# Designing a minibinder against DksA

The target is the bacterial RNA polymerase-binding transcription factor DksA: MSRQATKDDSLLGGFTPYQQGKKEDYMSADMQSHFTAILNDWKNQLMQEVDRTKTHLSEDASNFADPSDRATQEEEFSLELRTRDRERKLIKKIEKTVQLIDDGDYGYCEACGIEIGVRRLEARPTATLCIDCKTLAEIKEKQLGN

The starting design is a 65-residue minibinder: PEEELTEEEARRAFLASIRFNLIFLDAVENGELGGISEAEADAIADARTEEAREIWRRYLERRRQ

Structure prediction before any mutation:
């Protein structure tokens, strides 16, 4: 029941909530693999969307169309580029998170060192703060930043 | 209550909740979704993932029968 499900996860097109064993240490190899697989799967999908935009723009640079079609295409491409910028930012955040897993630092709050917890990490795999420290940081930002 | 839930559907619900939360929370943090505080957004994201966990739990319980 422990760590044999990586092939099943890939073939089924989804992932399951992690079931921590009663004697399993926090951030065991199995738990780290669970989050790495989720993060890498999503990163790969985001990268495919970004690459498709680059190819699409390159091909359209050689495409000749009438002016009204061009204006509509330019509006659609502007929206797609803004979406792709968000996706690039998310990819970088995912890469930093995977690096934390590789470094052995993932799953512990950067401010206070307690376990973030599997439930919070499954809702927010890129989280680096526990809920209390995140709340405090947001309060401080509002007090200091305007 | 439907008994037609497949394993693939339950697995997709979990992954989809995670993907949605990452995009949704990022949009709130960037101020792109008016009318939602970060605390409200956190609660919505938690609820979404808990719903996906419940879907998986129900699938496992049905399979056990």
């Amino acid at each position: 029941m422990s760590r044999q499900a990586t092939k099943d996860d890939s073939l089924l097109g989804g992932f399951t909530p992690y079931q921590q064993g009663k004697k399993e240490d926090y951030m065991s190899a199995d738990m780290q693999s669970h989050f790495t697989a989720i993060l890498n799967d999503w990163k790969n999908q985001l990268m495919q969307e970004v690459d498709r935009t680059k190819t699409h723009l390159s091909e359209d640079a050689s495409n000749f169309a009438d002016p009204s079609d061009r204006a509509t295409q330019e509006e659609e491409f502007s929206l797609e580029l803004r979406t792709r910028d968000r996706e690039r930012k998310l990819i970088k955040k995912i890469e930093k998170t995977v690096q934390l897993i590789d470094d052995g630092d993932y799953g512990y709050c950067e401010a206070c060192g307690i376990e973030i917890g599997v439930r919070r990490l499954e809702a927010r795999p890129t989280a680096t703060l526990c809920i209390d420290c995140k709340t405090l940081a947001e309060i401080k930002e509002k007090q200091l930043g305007n | 209550p439907e008994e037609e839930l497949t394993e693939e559907e339950a697995r997709r619900a979990f992954l989809a909740s995670i993907r949605f939360n990452l995009i949704f929370l990022d949009a709130v943090e960037n101020g792109e979704l008016g009318g939602i505080s970060e605390a409200e957004a956190d609660a919505i994201a938690d609820a979404r993932t808990e719903e996906a966990r419940e879907i998986w739990r129900r699938y496992l319980e049905r399979r056990r029968q």

The site on DksA includes a loop from Gly13 to Gln19, a hydrophobic patch around Trp42, Leu90 and Pro125, and charged residues such as Arg86, Arg119, Arg120, Arg124, Lys134 and Glu138. The binder meets it with two helices and their connecting loop. All structures and binding effects here are computed, not measured, and may be mistaken.

Every mutation is in the binder. Each mutant is made from and compared with the working design, the best so far.

## The target's N-terminal loop and its surroundings

What does Leu15→Tyr/Ile23→Pro/Glu50→Ile do to the starting design?

Predicted affinity rises. In the first helix, Leu15 lay against the target's Gly14 and Phe15, whereas tyrosine reaches target Leu12 and hydrogen-bonds to target Gln45. Pro23 touches target Trp42, as isoleucine did. In the second helix, Ile50 trades a salt bridge with target Arg119 for packing against it. The new hydrogen bond may help, but the credit cannot be divided. This mutant becomes the working design.

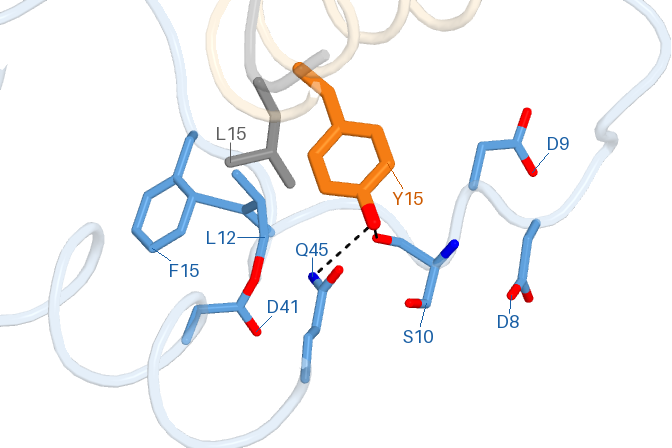
Leu15→Tyr near the target's Leu12, Phe15 and Gln45, with the old side chain gray, the new one orange and target residues blue. Only one of the repeated predictions is pictured each time, with dashes for its possible hydrogen bonds; the discussion ignores those that don't recur across predictions.

How does Arg11→Leu/Glu38→Asp compare?

It comes out behind in the prediction. Leu11 keeps arginine's contact with target Thr16. In the second helix, Asp38 loses glutamate's salt bridge to target Lys134 while staying near the like charge of target Glu138. The shorter acid may keep the repulsion without the reward.

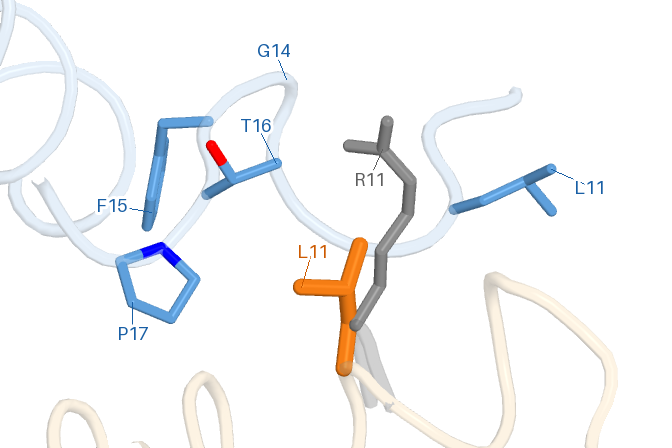
Arg11→Leu beside the target's Gly14, Phe15 and Thr16.

What follows from Tyr15→Phe/Asp42→Arg?

Predicted affinity falls steeply, and the binder cannot be placed reliably. Phenylalanine lacks the hydroxyl tyrosine can offer target Gln45. The binder's Asp42 paired with target Arg120 and Arg124, so an arginine there would face its own charge, which is the likelier problem.

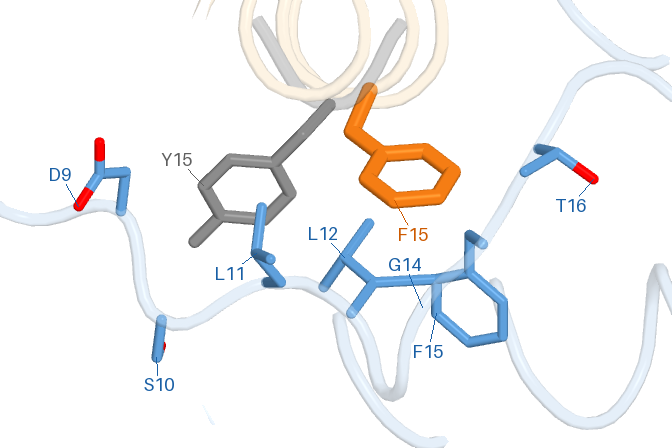
Tyr15→Phe, overlaid on the earlier design's pose, near the target's Leu12, Gly14 and Phe15.

And Tyr15→Leu/Pro23→Thr/Ala45→Ile?

The set is predicted to be strongly deleterious, with no dependable binding mode. Leu15 was compatible with binding in the starting model, which shifts suspicion to the others. Thr23 puts a polar group where proline met target Trp42, and Ile45 adds bulk where alanine only grazed target Ala123.

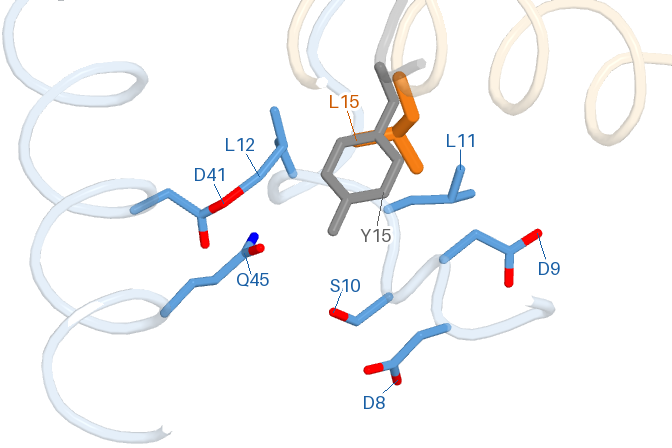
Tyr15→Leu, overlaid on the earlier design's pose, with the target's Leu12, Asp41 and Gln45.

## Charged and polar edges

Where does Glu38→Lys/Arg53→Tyr land?

It lands far behind in the prediction. Lys38 swaps the salt bridge with target Lys134 for one with target Glu141. Further along the second helix, Tyr53 still rests on target Pro17 and Arg119, but loses arginine's salt bridge to target Glu122 and its hydrogen bond to the backbone of target Tyr18. This mutant alone cannot show which change costs more.

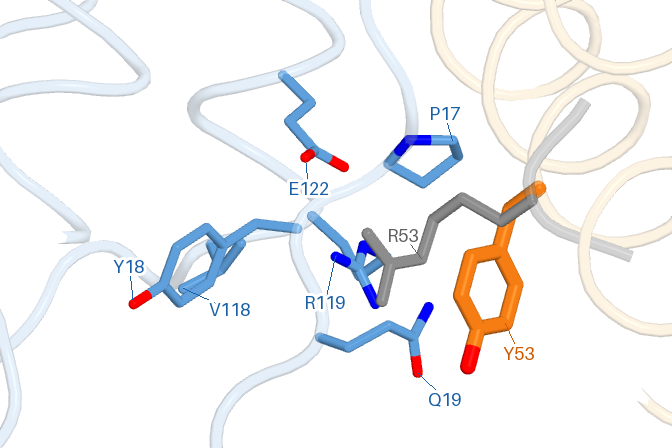
Arg53→Tyr among the target's Pro17, Tyr18, Arg119 and Glu122.

What is the effect of Phe20→Leu/Ala39→Arg?

Predicted affinity falls. Neither residue at binder position 20 holds a steady contact. Arg39 gains a hydrogen bond involving backbone with target Glu138, which alanine hardly reached. Elsewhere, packing shifts and the binder's Arg53 loses its bond to target Tyr18, perhaps offsetting that gain.

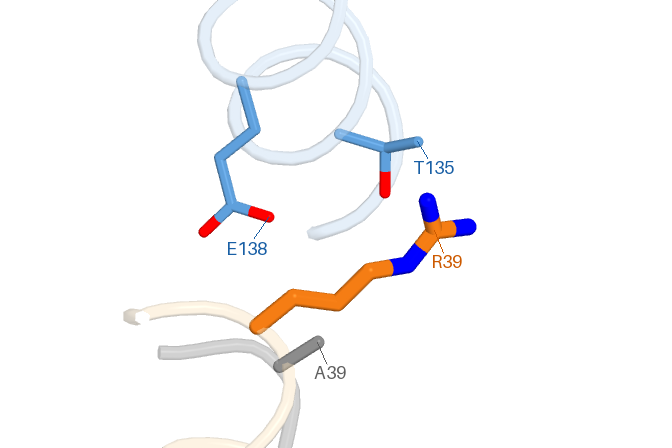
Ala39→Arg beside the target's Thr135 and Glu138.

How does Ala16→Ile/Glu38→Tyr fare?

Predicted affinity drops sharply. Binder position 16 has no lasting contact before or after. Tyr38 lies against target Lys134 and Glu138 but cannot form a salt bridge. Relieving the repulsion from Glu138 may not make up for losing the charge pair with Lys134.

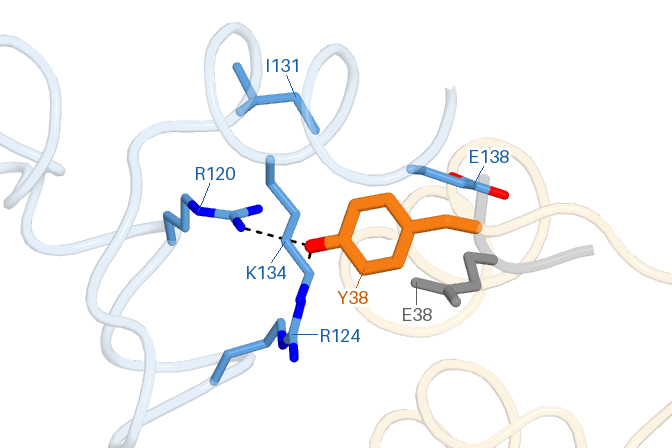
Glu38→Tyr near the target's Lys134 and Glu138.

What about Arg12→Lys/Tyr15→Leu/Glu29→Asp?

The combination is predicted to be deleterious. Binder position 12 goes from brushing target Leu11 to no steady contact. Leu15 touches target Phe15 but gives up the hydrogen bond to target Gln45. At the end of the first helix, Asp29 still pairs with target Arg124 but no longer with target Lys93. These lost polar links could explain the decline, despite new salt bridges elsewhere.

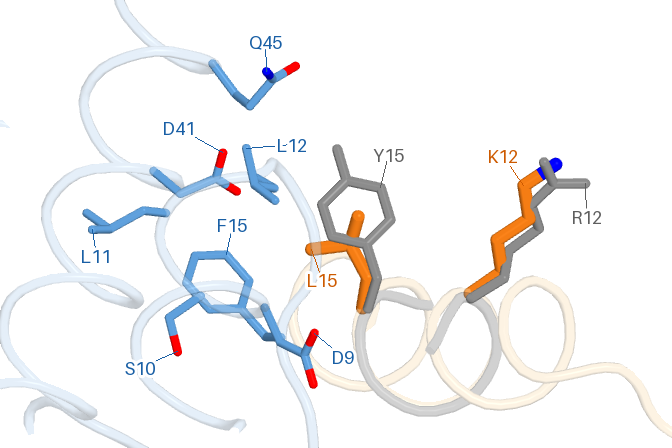
Tyr15→Leu and Arg12→Lys near the target's Leu11, Leu12, Phe15 and Gln45.

## Around the target's Trp42 and Arg124

What happens with Arg19→Val/Asp26→Leu/Asp42→Tyr?

The mutant falls far behind in the prediction, and its position on the target is uncertain. Arg19 lay on target Trp42 and hydrogen-bonded to target Gln45. Asp26 paired with target Lys93, and Asp42 with target Arg120 and Arg124. Uncharged replacements cannot make those salt bridges, which plausibly undermines the grip of both helices.

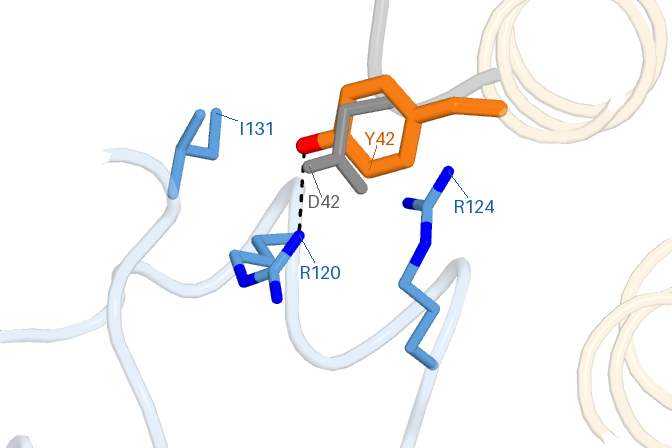
Asp42→Tyr beside the target's Arg120, Arg124 and Ile131.

How does the binder respond to Glu32→Gln/Ala45→Arg?

Predicted affinity plunges, leaving no trustworthy complex. Glu32, in the connecting loop, formed a salt bridge with target Arg86 that neutral glutamine cannot reproduce. Arg45 brings a long positive side chain near target Ala123 and Arg124. As with Ile45, crowding is possible, though neither substitution appears alone.

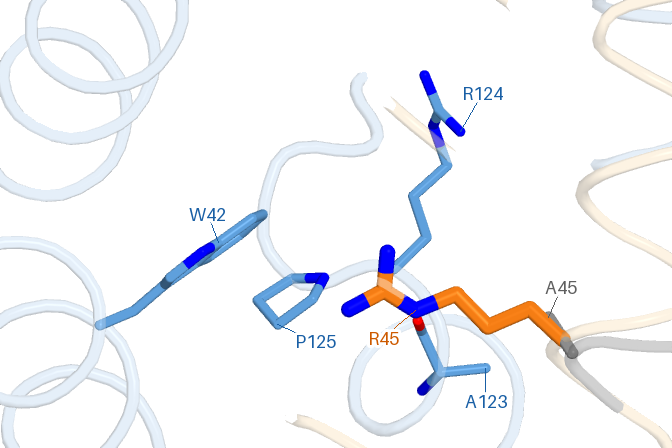
Ala45→Arg near the target's Trp42, Ala123, Arg124 and Pro125.

What comes of Asn21→Lys/Leu22→Ile/Asn30→Asp?

The prediction puts it far behind, without a settled binding mode. The binder's Asn21 and Asn30 only skimmed target Ala123 and Arg86, respectively, while Leu22 nestled against target Trp42, Leu90 and Ile94. Isoleucine branches closer to the backbone and may fit that patch poorly. Lys21 also adds positive charge near the target's arginines.

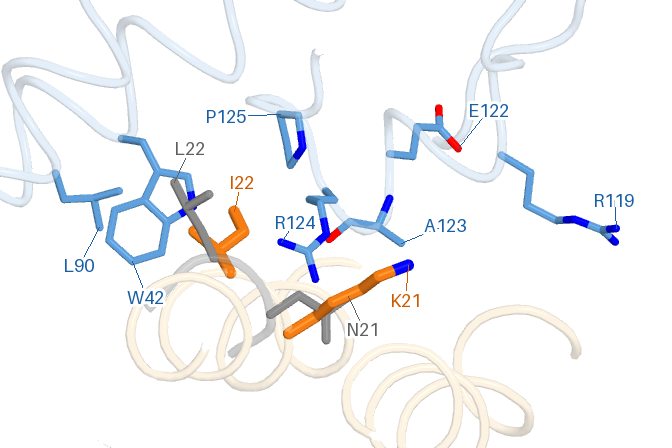
Leu22→Ile and Asn21→Lys, overlaid on the earlier design's pose, near the target's Trp42, Leu90 and Ala123.

And Phe20→Leu/Leu22→Pro/Glu29→Arg?

These are predicted to be severely deleterious, again with no reliable placement. Pro22 removes leucine from the hydrophobic patch and, next to the binder's Pro23, probably distorts the helix. Arg29 reverses a charge that paired with target Lys93 and Arg124. Leu20 replaces a residue with no steady contact and seems less likely to be responsible.

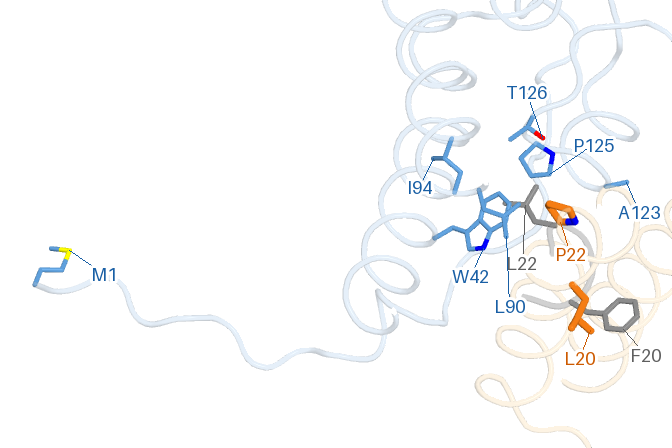
Leu22→Pro and Phe20→Leu with the target's Trp42, Leu90, Ile94 and Pro125.

## Between the target's Phe15 and Ala123

What does Tyr15→Asn/Arg53→Phe do?

It comes out ahead in the prediction. Asn15 leaves target Leu12 and Gln45 to lie against target Phe15 and hydrogen-bond to its backbone, a job suited to a short amide. Phe53 keeps the packing on target Pro17 and Arg119 without arginine's polar links, suggesting those are dispensable. Elsewhere, the binder's Leu22 shifts from target Leu90 to Pro125. Both mutations enter the working design, with their separate shares unknown.

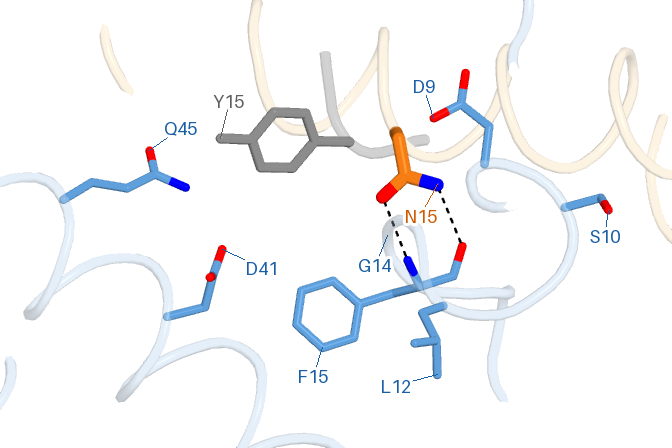
Tyr15→Asn near the target's Leu12, Gly14, Phe15 and Gln45.

How does Phe14→Met/Ala27→Gly turn out?

Predicted affinity falls a long way. The binder's Phe14 touched target Phe15, Thr16, Pro17 and Glu122, and methionine keeps all but Phe15. Position 27 barely reaches target Arg86 either way. Losing the aromatic ring may loosen the fit, and glycine may destabilize the helix.

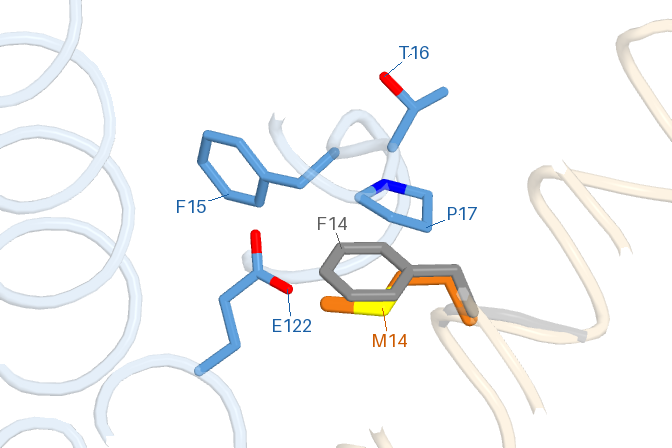
Phe14→Met against the target's Phe15, Thr16, Pro17 and Glu122.

What is the result of Phe14→Lys/Ala27→Gln/Asp42→Thr?

It trails badly in the prediction, and no convincing complex emerges. Lys14 replaces the ring lying on the target's loop with a flexible, charged chain. Thr42 removes an acid that by now pairs with target Arg120, Arg124 and Lys134. Either could matter more than Gln27, which sits at the fringe.

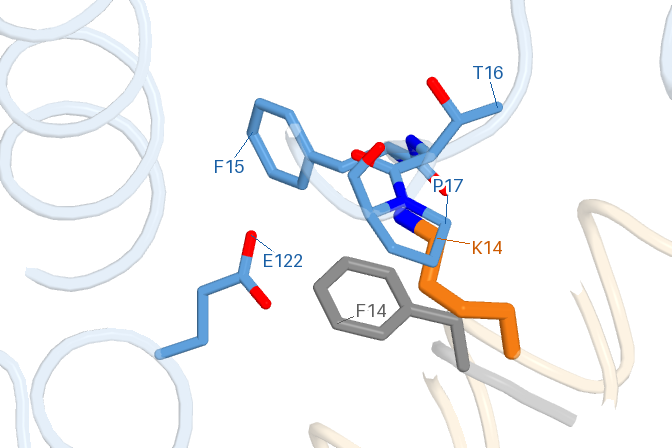
Phe14→Lys, overlaid on the earlier design's pose, by the target's Phe15, Thr16, Pro17 and Glu122.

What changes with Thr49→Ile/Phe53→Tyr?

The pair is predicted to be beneficial. Ile49 meets target Arg119, Glu122 and Ala123, as threonine did, and Tyr53 stays on target Pro17 and Arg119. These unchanged partners do not explain the gain, although isoleucine may cover the nonpolar parts of those side chains better. Tyrosine's presence here also suggests that Lys38 was the larger liability in Glu38→Lys/Arg53→Tyr, albeit in a different background. Both mutations join the working design.

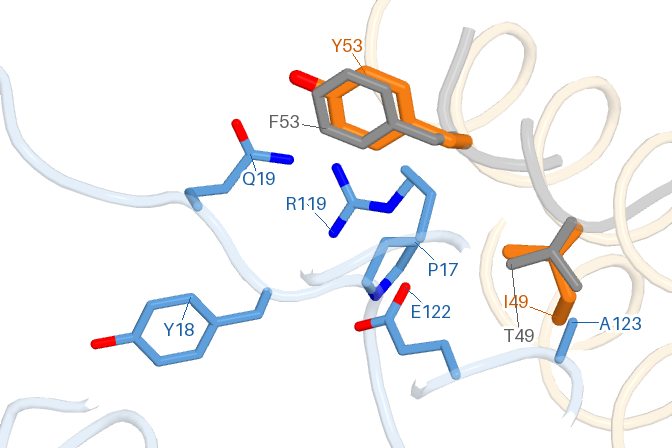
Thr49→Ile and Phe53→Tyr near the target's Pro17, Arg119, Glu122 and Ala123.

How does Phe14→Trp/Leu22→Met/Glu38→Asp compare?

Predicted affinity declines. Trp14 keeps phenylalanine's partners, and Met22 still touches target Trp42 and Pro125. This time Asp38 retains the salt bridge to target Lys134 and adds one to target Arg124, so short reach is not a general explanation for aspartate's showing. The binder's Asp42 and Asp46 lose packing on target Arg120, but the contacts give no clear cause.

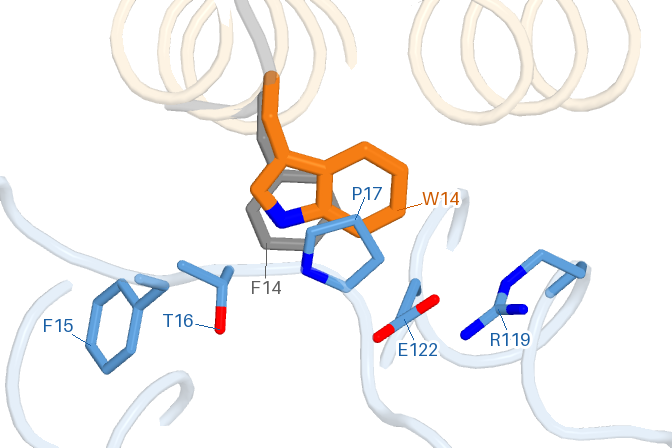
Phe14→Trp beside the target's Phe15, Thr16, Pro17 and Glu122.

## What DksA asks of a binder

The best design overall carries Leu15→Asn/Ile23→Pro/Thr49→Ile/Glu50→Ile/Arg53→Tyr. It is far ahead of the start in the prediction, and its interface is modelled with confidence.

Its sequence is: PEEELTEEEARRAFNASIRFNLPFLDAVENGELGGISEAEADAIADARIIEAYEIWRRYLERRRQ

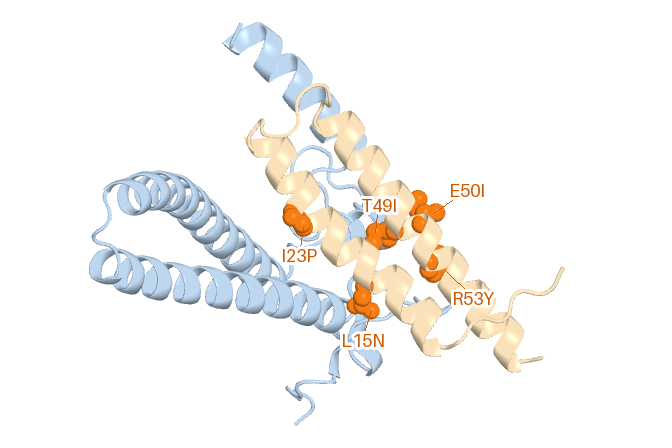
The final complex, with the target pale blue, the binder pale orange and side chains that differ from the start as orange spheres.

Because mutations came in groups, preferences at single positions are inferences. Along the target's loop, the predictions favor aromatic residues, with the binder's Phe14, Tyr53 and Trp56 gathered around target Pro17, and a small amide at binder position 15 for the backbone of target Phe15. They favor leucine at position 22 against target Trp42 and Pro125, and isoleucine at 49 beside target Ala123. Pro23 and Ile50 are carried along without steady final contacts.

Facing the target's basic residues, the predictions favor acids. The binder's Asp26 and Glu32 pair with target Arg86, Glu29 with target Lys93 and Arg124, Glu38 with target Lys134, and Asp46 with target Arg120. The binder's Asp42 sits amid target Arg120, Arg124 and Lys134, and every mutant replacing it loses a reliable binding mode.

The predictions weigh against neutralizing or reversing these acids, shortening Glu29 or Glu38, replacing Phe14 or Leu22 even with similar residues, and adding bulk at Ala45.